Biochemist: The target is a thioesterase from Runella: MEIVKDLIKDYPSYVEIPVQWGDMDAMQHVNNTVYLRYMESSRIRFFSDILRIGFAPDGVGAILAEIRCKYKFPLTYPDTVIVTSRIIPESWDEFSVQIQHLVVSKTYERVAAEGVARIVFYDYLNKQKAAIPDAIKTRLLMP

The starting design is an 80-residue minibinder: KLTFTEVLLRMADLATEYAAEKARAENGDSDEFTVVINFPDEDSAESLKEFMDSLVENNGMDDSEIYRAFRALYEEYASS

In silico complex, binder last:
Amino acid sequence: MEIVKDLIKDYPSYVEIPVQWGDMDAMQHVNNTVYLRYMESSRIRFFSDILRIGFAPDGVGAILAEIRCKYKFPLTYPDTVIVTSRIIPESWDEFSVQIQHLVVSKTYERVAAEGVARIVFYDYLNKQKAAIPDAIKTRLLMP
Amino acid sequence: KLTFTEVLLRMADLATEYAAEKARAENGDSDEFTVVINFPDEDSAESLKEFMDSLVENNGMDDSEIYRAFRALYEEYASS
């Protein structure tokens, strides 16, 4: 546990997700696309709890535009993963921000994957990209 | 039968398999590899073609085999 704590110490947000047997494919490892779902769960929690951004259809929300995923260690059942989220400093542009993720195996105390997600802010009412409000930028800088 | 999302995920899975095999061939016993996925803005045949091209370009993939596999998925989607 101390190793895992050190691995995630710089991340303000994380979730714990039990690896399900059904997450594995015929190759007897967690399918690589499931790692993206783990990262998504962490990102949703991060936006909800720390950024206070709603996902209602008539407001400004966040859309995944790009994911860069470095796979480091194959995950298997049974395990539990700790999946982190943080804003990459100074990664902002007018419409977007980058979020860094770790997927950490609790059983093996190792980073299984590293992700960088580019998130675009979107105005669902007007169906167009939205500029990041200054109040949100302030919260994003203080997580 | 196949949905737009299912096609995207299967193409991403194929790209990931390609990246893993390439890493082993180039780096010996290394299991580490990186995949870049640029999600399309809309659920259309045109955006799916752009997605296929971006997977190939952004991940440095060999066009011959992987692109044929992508095309097979695209054709299955378009015919269903």

How does it sit on the target?

Structural biologist: Every structure and outcome here is computed rather than measured. The binder's first strand pairs with a target strand, with backbone hydrogen bonds joining binder Phe33, Val35, Ile37 and the loop residue Phe39 to target Tyr71, Cys69, Ile67 and Ala65, respectively. Binder Glu32 forms a salt bridge with target Lys70, and binder Asn38 hydrogen-bonds to target Glu66. From the binder's first helix, Asp13 hydrogen-bonds to target Asn31, and Thr16 rests against target Asn32 and Tyr71.

Biochemist: The first round edits the binder with E65D. What happens?

Structural biologist: It is predicted to be tolerated, without a gain, so the start remains the running best. Neither glutamate nor the shorter aspartate makes a lasting target contact from this spot in the third helix.

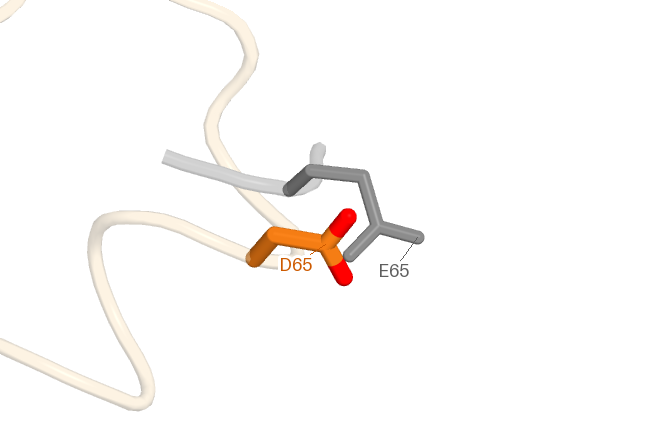
E65D is shown with the old side chain gray and the new one orange; target residues, blue in close-ups, are too distant to appear here. Throughout, dashed lines are the polar contacts of just the one model drawn; the text goes by what most predictions agree on, which may be fewer bonds.

Biochemist: What about E32Q?

Structural biologist: That is predicted to be severely damaging. Binder Glu32 lies against target Lys70 and Lys72, whereas the glutamine variant cannot be placed reliably. Glutamine is similar in size but neutral, which suggests that the charge pairing with Lys70 matters.

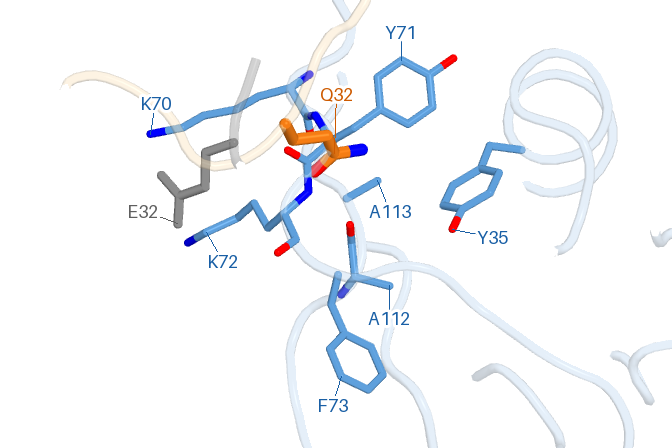
E32Q is laid onto the earlier pose, near target Lys70, Tyr71 and Lys72.

Biochemist: And F39Y?

Structural biologist: The variant is a far poorer predicted binder. Phenylalanine nestles against target Leu64, Ala65 and Ile67. With tyrosine the binder sits differently, touching target Ile63, Leu64 and Ala65 and hydrogen-bonding to the backbone of Leu64 instead of Ala65. The added hydroxyl may be hard to fit into the original nonpolar site.

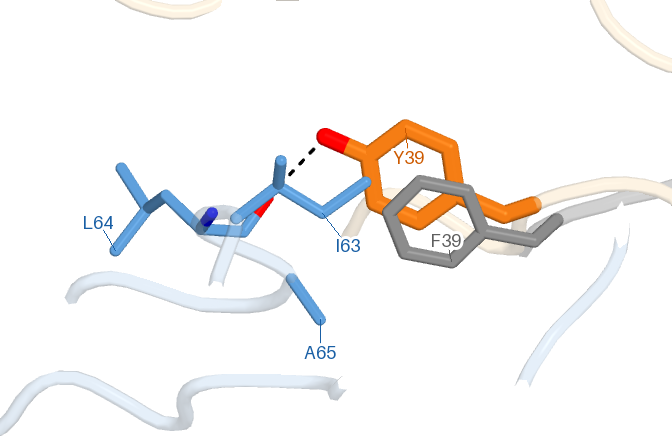
F39Y is shown with the old binder laid onto the new pose, beside target Ile63, Leu64 and Ala65.

Biochemist: What do E32Q and F39Y do together?

Structural biologist: They are predicted to diminish binding sharply, as each does alone. No dependable arrangement emerges to replace the original salt bridge and phenylalanine contacts, so neither edit appears to compensate for the other.

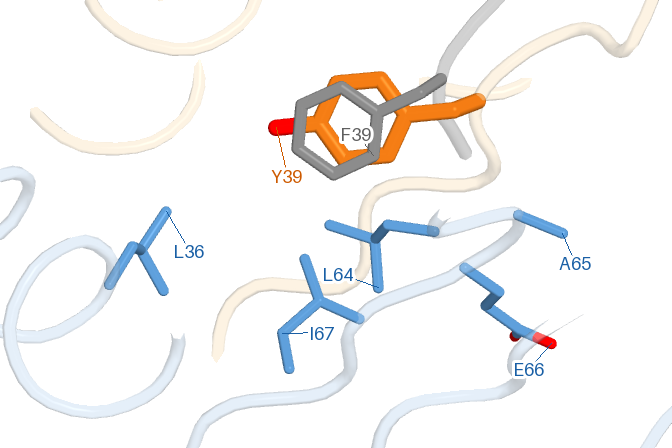
F39Y from this pair is shown with target Leu36, Leu64, Ala65, Glu66 and Ile67.

Biochemist: How does D31E with F39L fare?

Structural biologist: It makes a much poorer predicted binder. Binder Asp31 only grazes target Tyr71, and glutamate there holds no contact. Binder Leu39 keeps the backbone bond to target Ala65 and still touches Leu64, but loses Ile67. The phenyl ring's reach may matter, though this round cannot separate the edits.

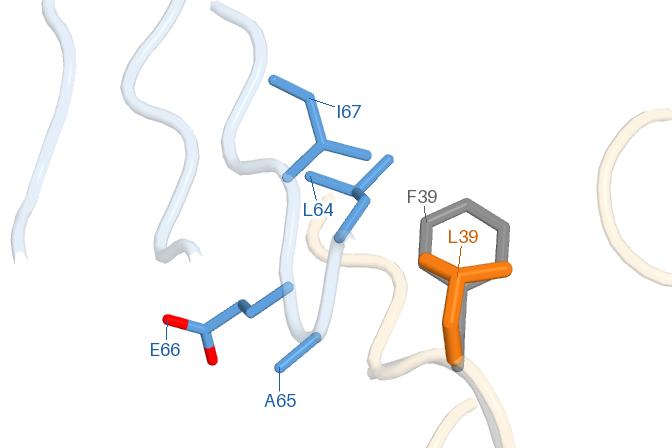
F39L is shown with target Leu64, Ala65, Glu66 and Ile67.

Biochemist: What comes of F33L?

Structural biologist: Predicted binding falls steeply. Binder Phe33 lies against target Tyr71, and the leucine variant has no trustworthy placement. Leucine could make the same backbone bond, so I infer that the aromatic ring helps seat the strand.

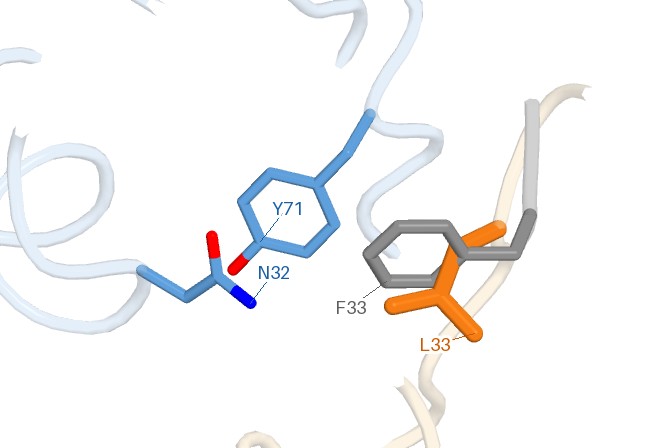
F33L is shown with target Asn32 and Tyr71.

Biochemist: And E32D?

Structural biologist: This is a poorer predicted binder, though the loss is smaller than with glutamine. Aspartate preserves the salt bridge to target Lys70 but gives up the contact with Lys72. Charge seems to do much of the work, with glutamate's length adding to it.

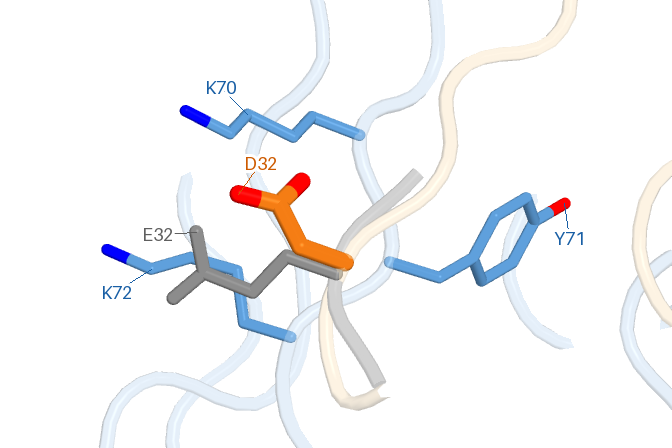
E32D is shown with target Lys70, Tyr71 and Lys72.

Biochemist: What about E32V?

Structural biologist: It is predicted to be highly damaging, and the binder's position becomes uncertain. Short, uncharged valine cannot replace the salt bridge to target Lys70, which fits a need for an acid here.

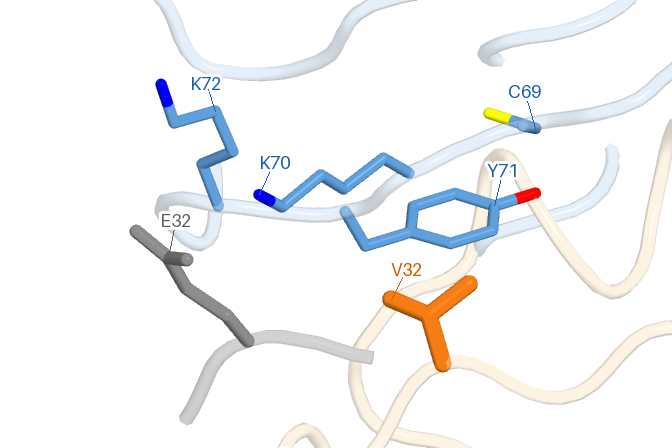
E32V is laid onto the earlier pose, near target Cys69, Lys70, Tyr71 and Lys72.

Biochemist: The next round combines F33Y and N38D. What is the result?

Structural biologist: The pair is predicted to diminish binding. Binder Tyr33 retains phenylalanine's contacts with target Tyr71 and adds a hydrogen bond to target Asn32. Binder Asp38 still touches target Glu66, but asparagine's hydrogen bond gives way to neighbouring negative charges. Repulsion is a plausible cause, although neither edit is tested alone.

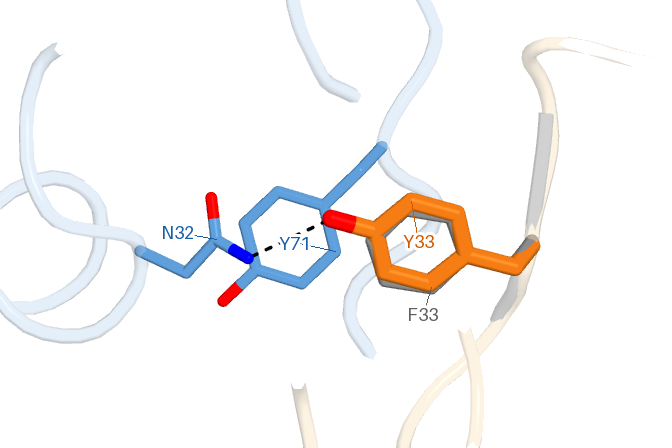
F33Y is shown with target Asn32 and Tyr71.

Biochemist: And N38R?

Structural biologist: That gives a far poorer predicted binder. One might expect arginine to turn the hydrogen bond with target Glu66 into a salt bridge, but there is no reliable complex whose contacts could explain the result. Taken with aspartate, it hints that a compact, neutral, polar side chain fits best. The start is still the running best.

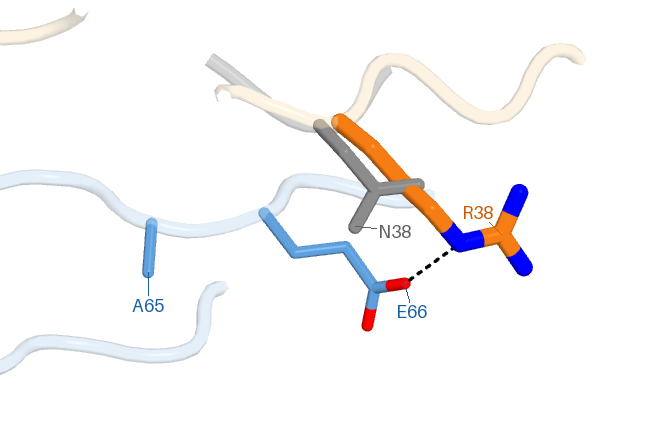
N38R is shown with target Ala65 and Glu66.

Biochemist: What does T16A do?

Structural biologist: It is predicted to boost binding and is carried into the running best. Threonine in the first helix touches target Asn32 and Tyr71, while alanine touches only Asn32. A lost contact does not explain a gain, but alanine favors helices, and its smaller size may ease the fit.

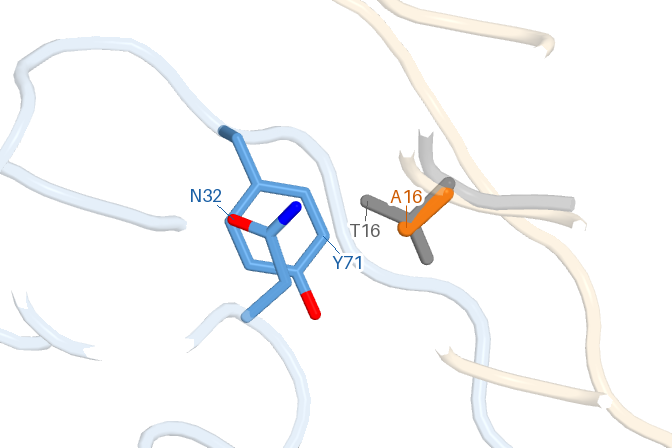
T16A is shown with target Asn32 and Tyr71.

Biochemist: On that background, what about D41L with M61L?

Structural biologist: Together they are predicted to be advantageous, and both join the running best. Binder Asp41 has no stable partner on the target, whereas leucine in that loop settles against target Ile63 and Tyr122. Binder Asp13 also gains a contact with target Thr33. Binder position 61 makes no lasting contact before or after. The new hydrophobic packing is the likelier explanation, but neither edit is isolated.

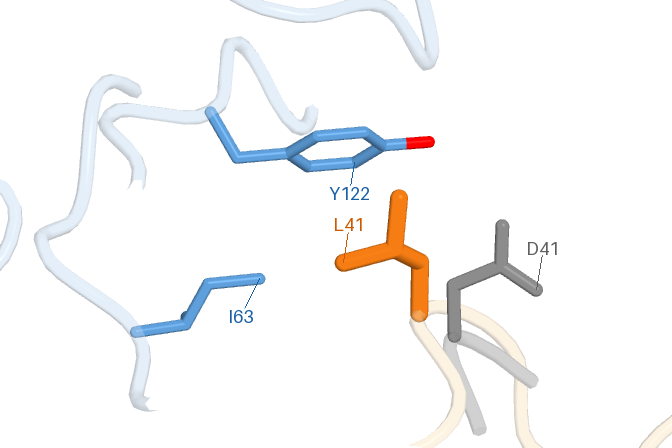
D41L is shown with target Ile63 and Tyr122.

Biochemist: How does K1G compare?

Structural biologist: Predicted binding is about the same, so the edit is not kept. Neither lysine nor glycine at the binder's amino terminus engages the target.

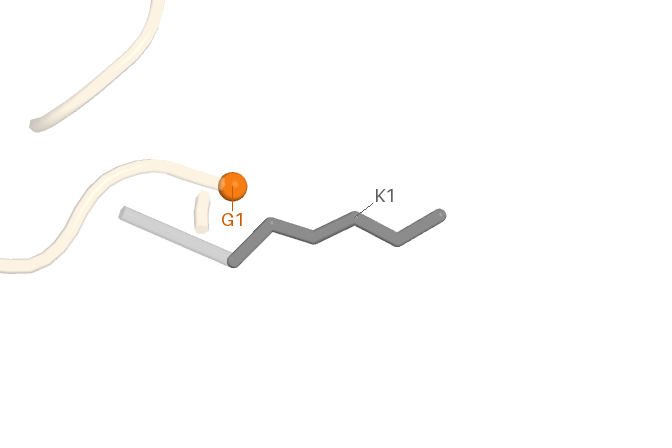
K1G is shown with no target residue near enough to draw.

Biochemist: What about E17R with A25R?

Structural biologist: These first-helix edits are predicted to be tolerated, leaving the running best unchanged. Binder Glu17 has no regular target contact, while Arg17 forms a salt bridge with target Asp25. The binder's own position 25 stays unengaged with either side chain.

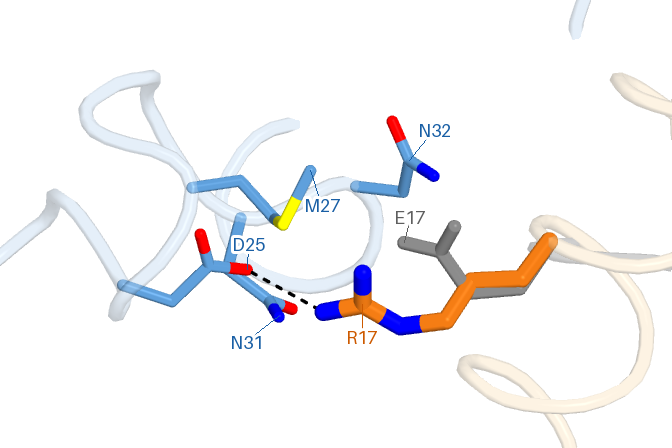
E17R from this pair is shown with target Asp25, Met27, Asn31 and Asn32.

Biochemist: And R10A?

Structural biologist: It is neither a better nor a poorer predicted binder, and is left behind. Although this position is in the first helix, neither arginine nor alanine holds onto the target.

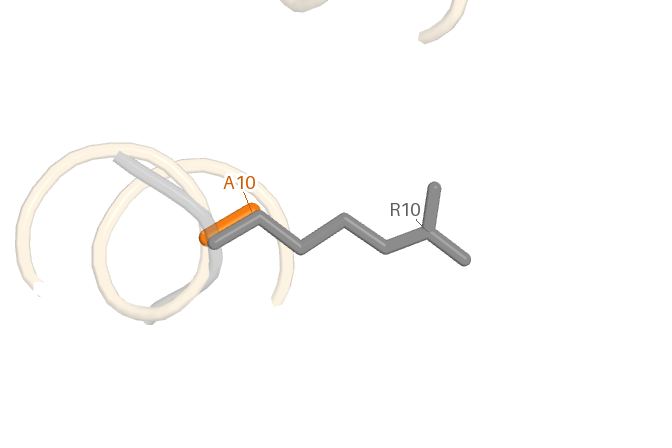
R10A is shown with no target residue close enough to appear.

Biochemist: What happens with S44T?

Structural biologist: The edit is predicted to be neutral, and the running best stands. Threonine adds a methyl group to a binder loop position that lacks persistent target contact either way.

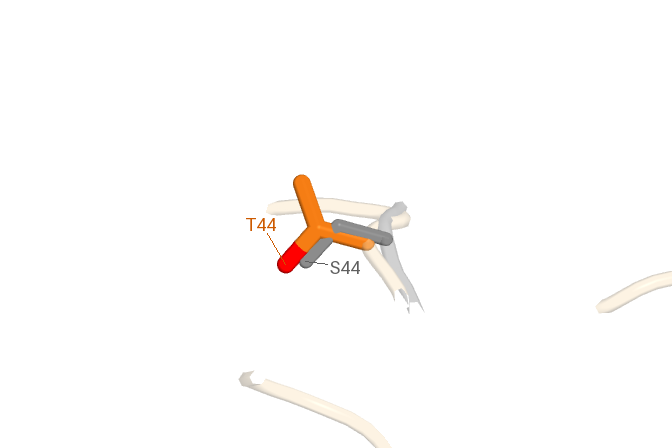
S44T is shown with no target residue within drawing range.

Biochemist: And E17R by itself?

Structural biologist: It is predicted to be tolerated, without benefit, and is not carried forward. Arginine again makes the salt bridge to target Asp25 that glutamate cannot, but binder Asp13 now lies near that same acid. Repulsion might offset the attraction here, though the bridge brings no gain in either round and may simply be worth little.

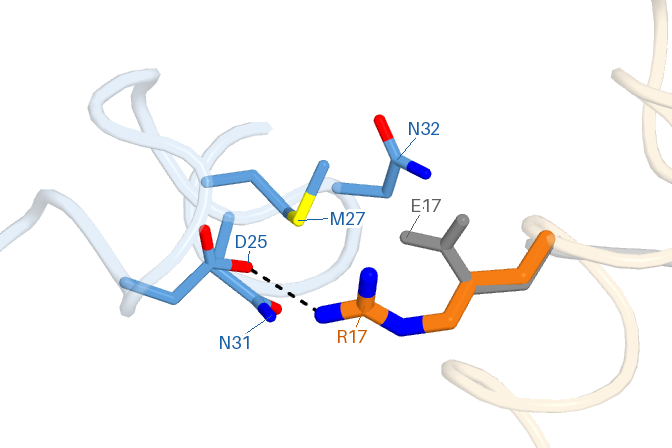
E17R alone is shown with target Asp25, Met27, Asn31 and Asn32.

Biochemist: Which design is best overall?

Structural biologist: The one carrying T16A, D41L and M61L, a far better predicted binder than the start, with a confidently modelled interface: KLTFTEVLLRMADLAAEYAAEKARAENGDSDEFTVVINFPLEDSAESLKEFMDSLVENNGLDDSEIYRAFRALYEEYASS

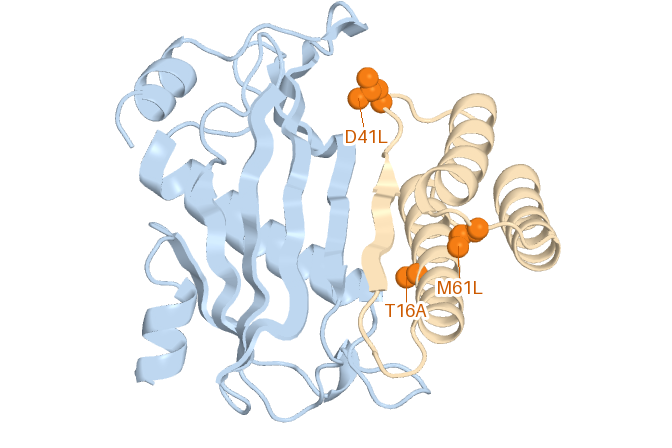
The final complex shows the target in pale blue and the binder in pale orange, with the side chains changed by T16A, D41L and M61L as orange spheres.

Biochemist: So what does this target want from a binder?

Structural biologist: The predictions favor a strand that pairs with the target's backbone from Ala65 to Tyr71, with binder Val35, Val36 and Ile37 in the middle and phenylalanines at either end. Binder Phe33 meets target Tyr71, and binder Phe39 spans target Leu64, Ala65 and Ile67. They also favor glutamate at binder position 32, facing target Lys70 and Lys72, and neutral asparagine at 38, facing target Glu66.

Beside the strand, the preferred design keeps binder Asp13 on target Asn31, has a small alanine at 16 against target Asn32, and puts leucine at 41 on target Ile63 and Tyr122, though that leucine is assessed only alongside M61L.

The predictions argue against neutralizing or shortening binder Glu32, and against leucine at 33, arginine at 38 or tyrosine at 39. Aspartate at 38 and leucine at 39 are also suspect, on the evidence of paired edits. Single edits away from the interface, and an extra salt bridge to target Asp25, make little predicted difference.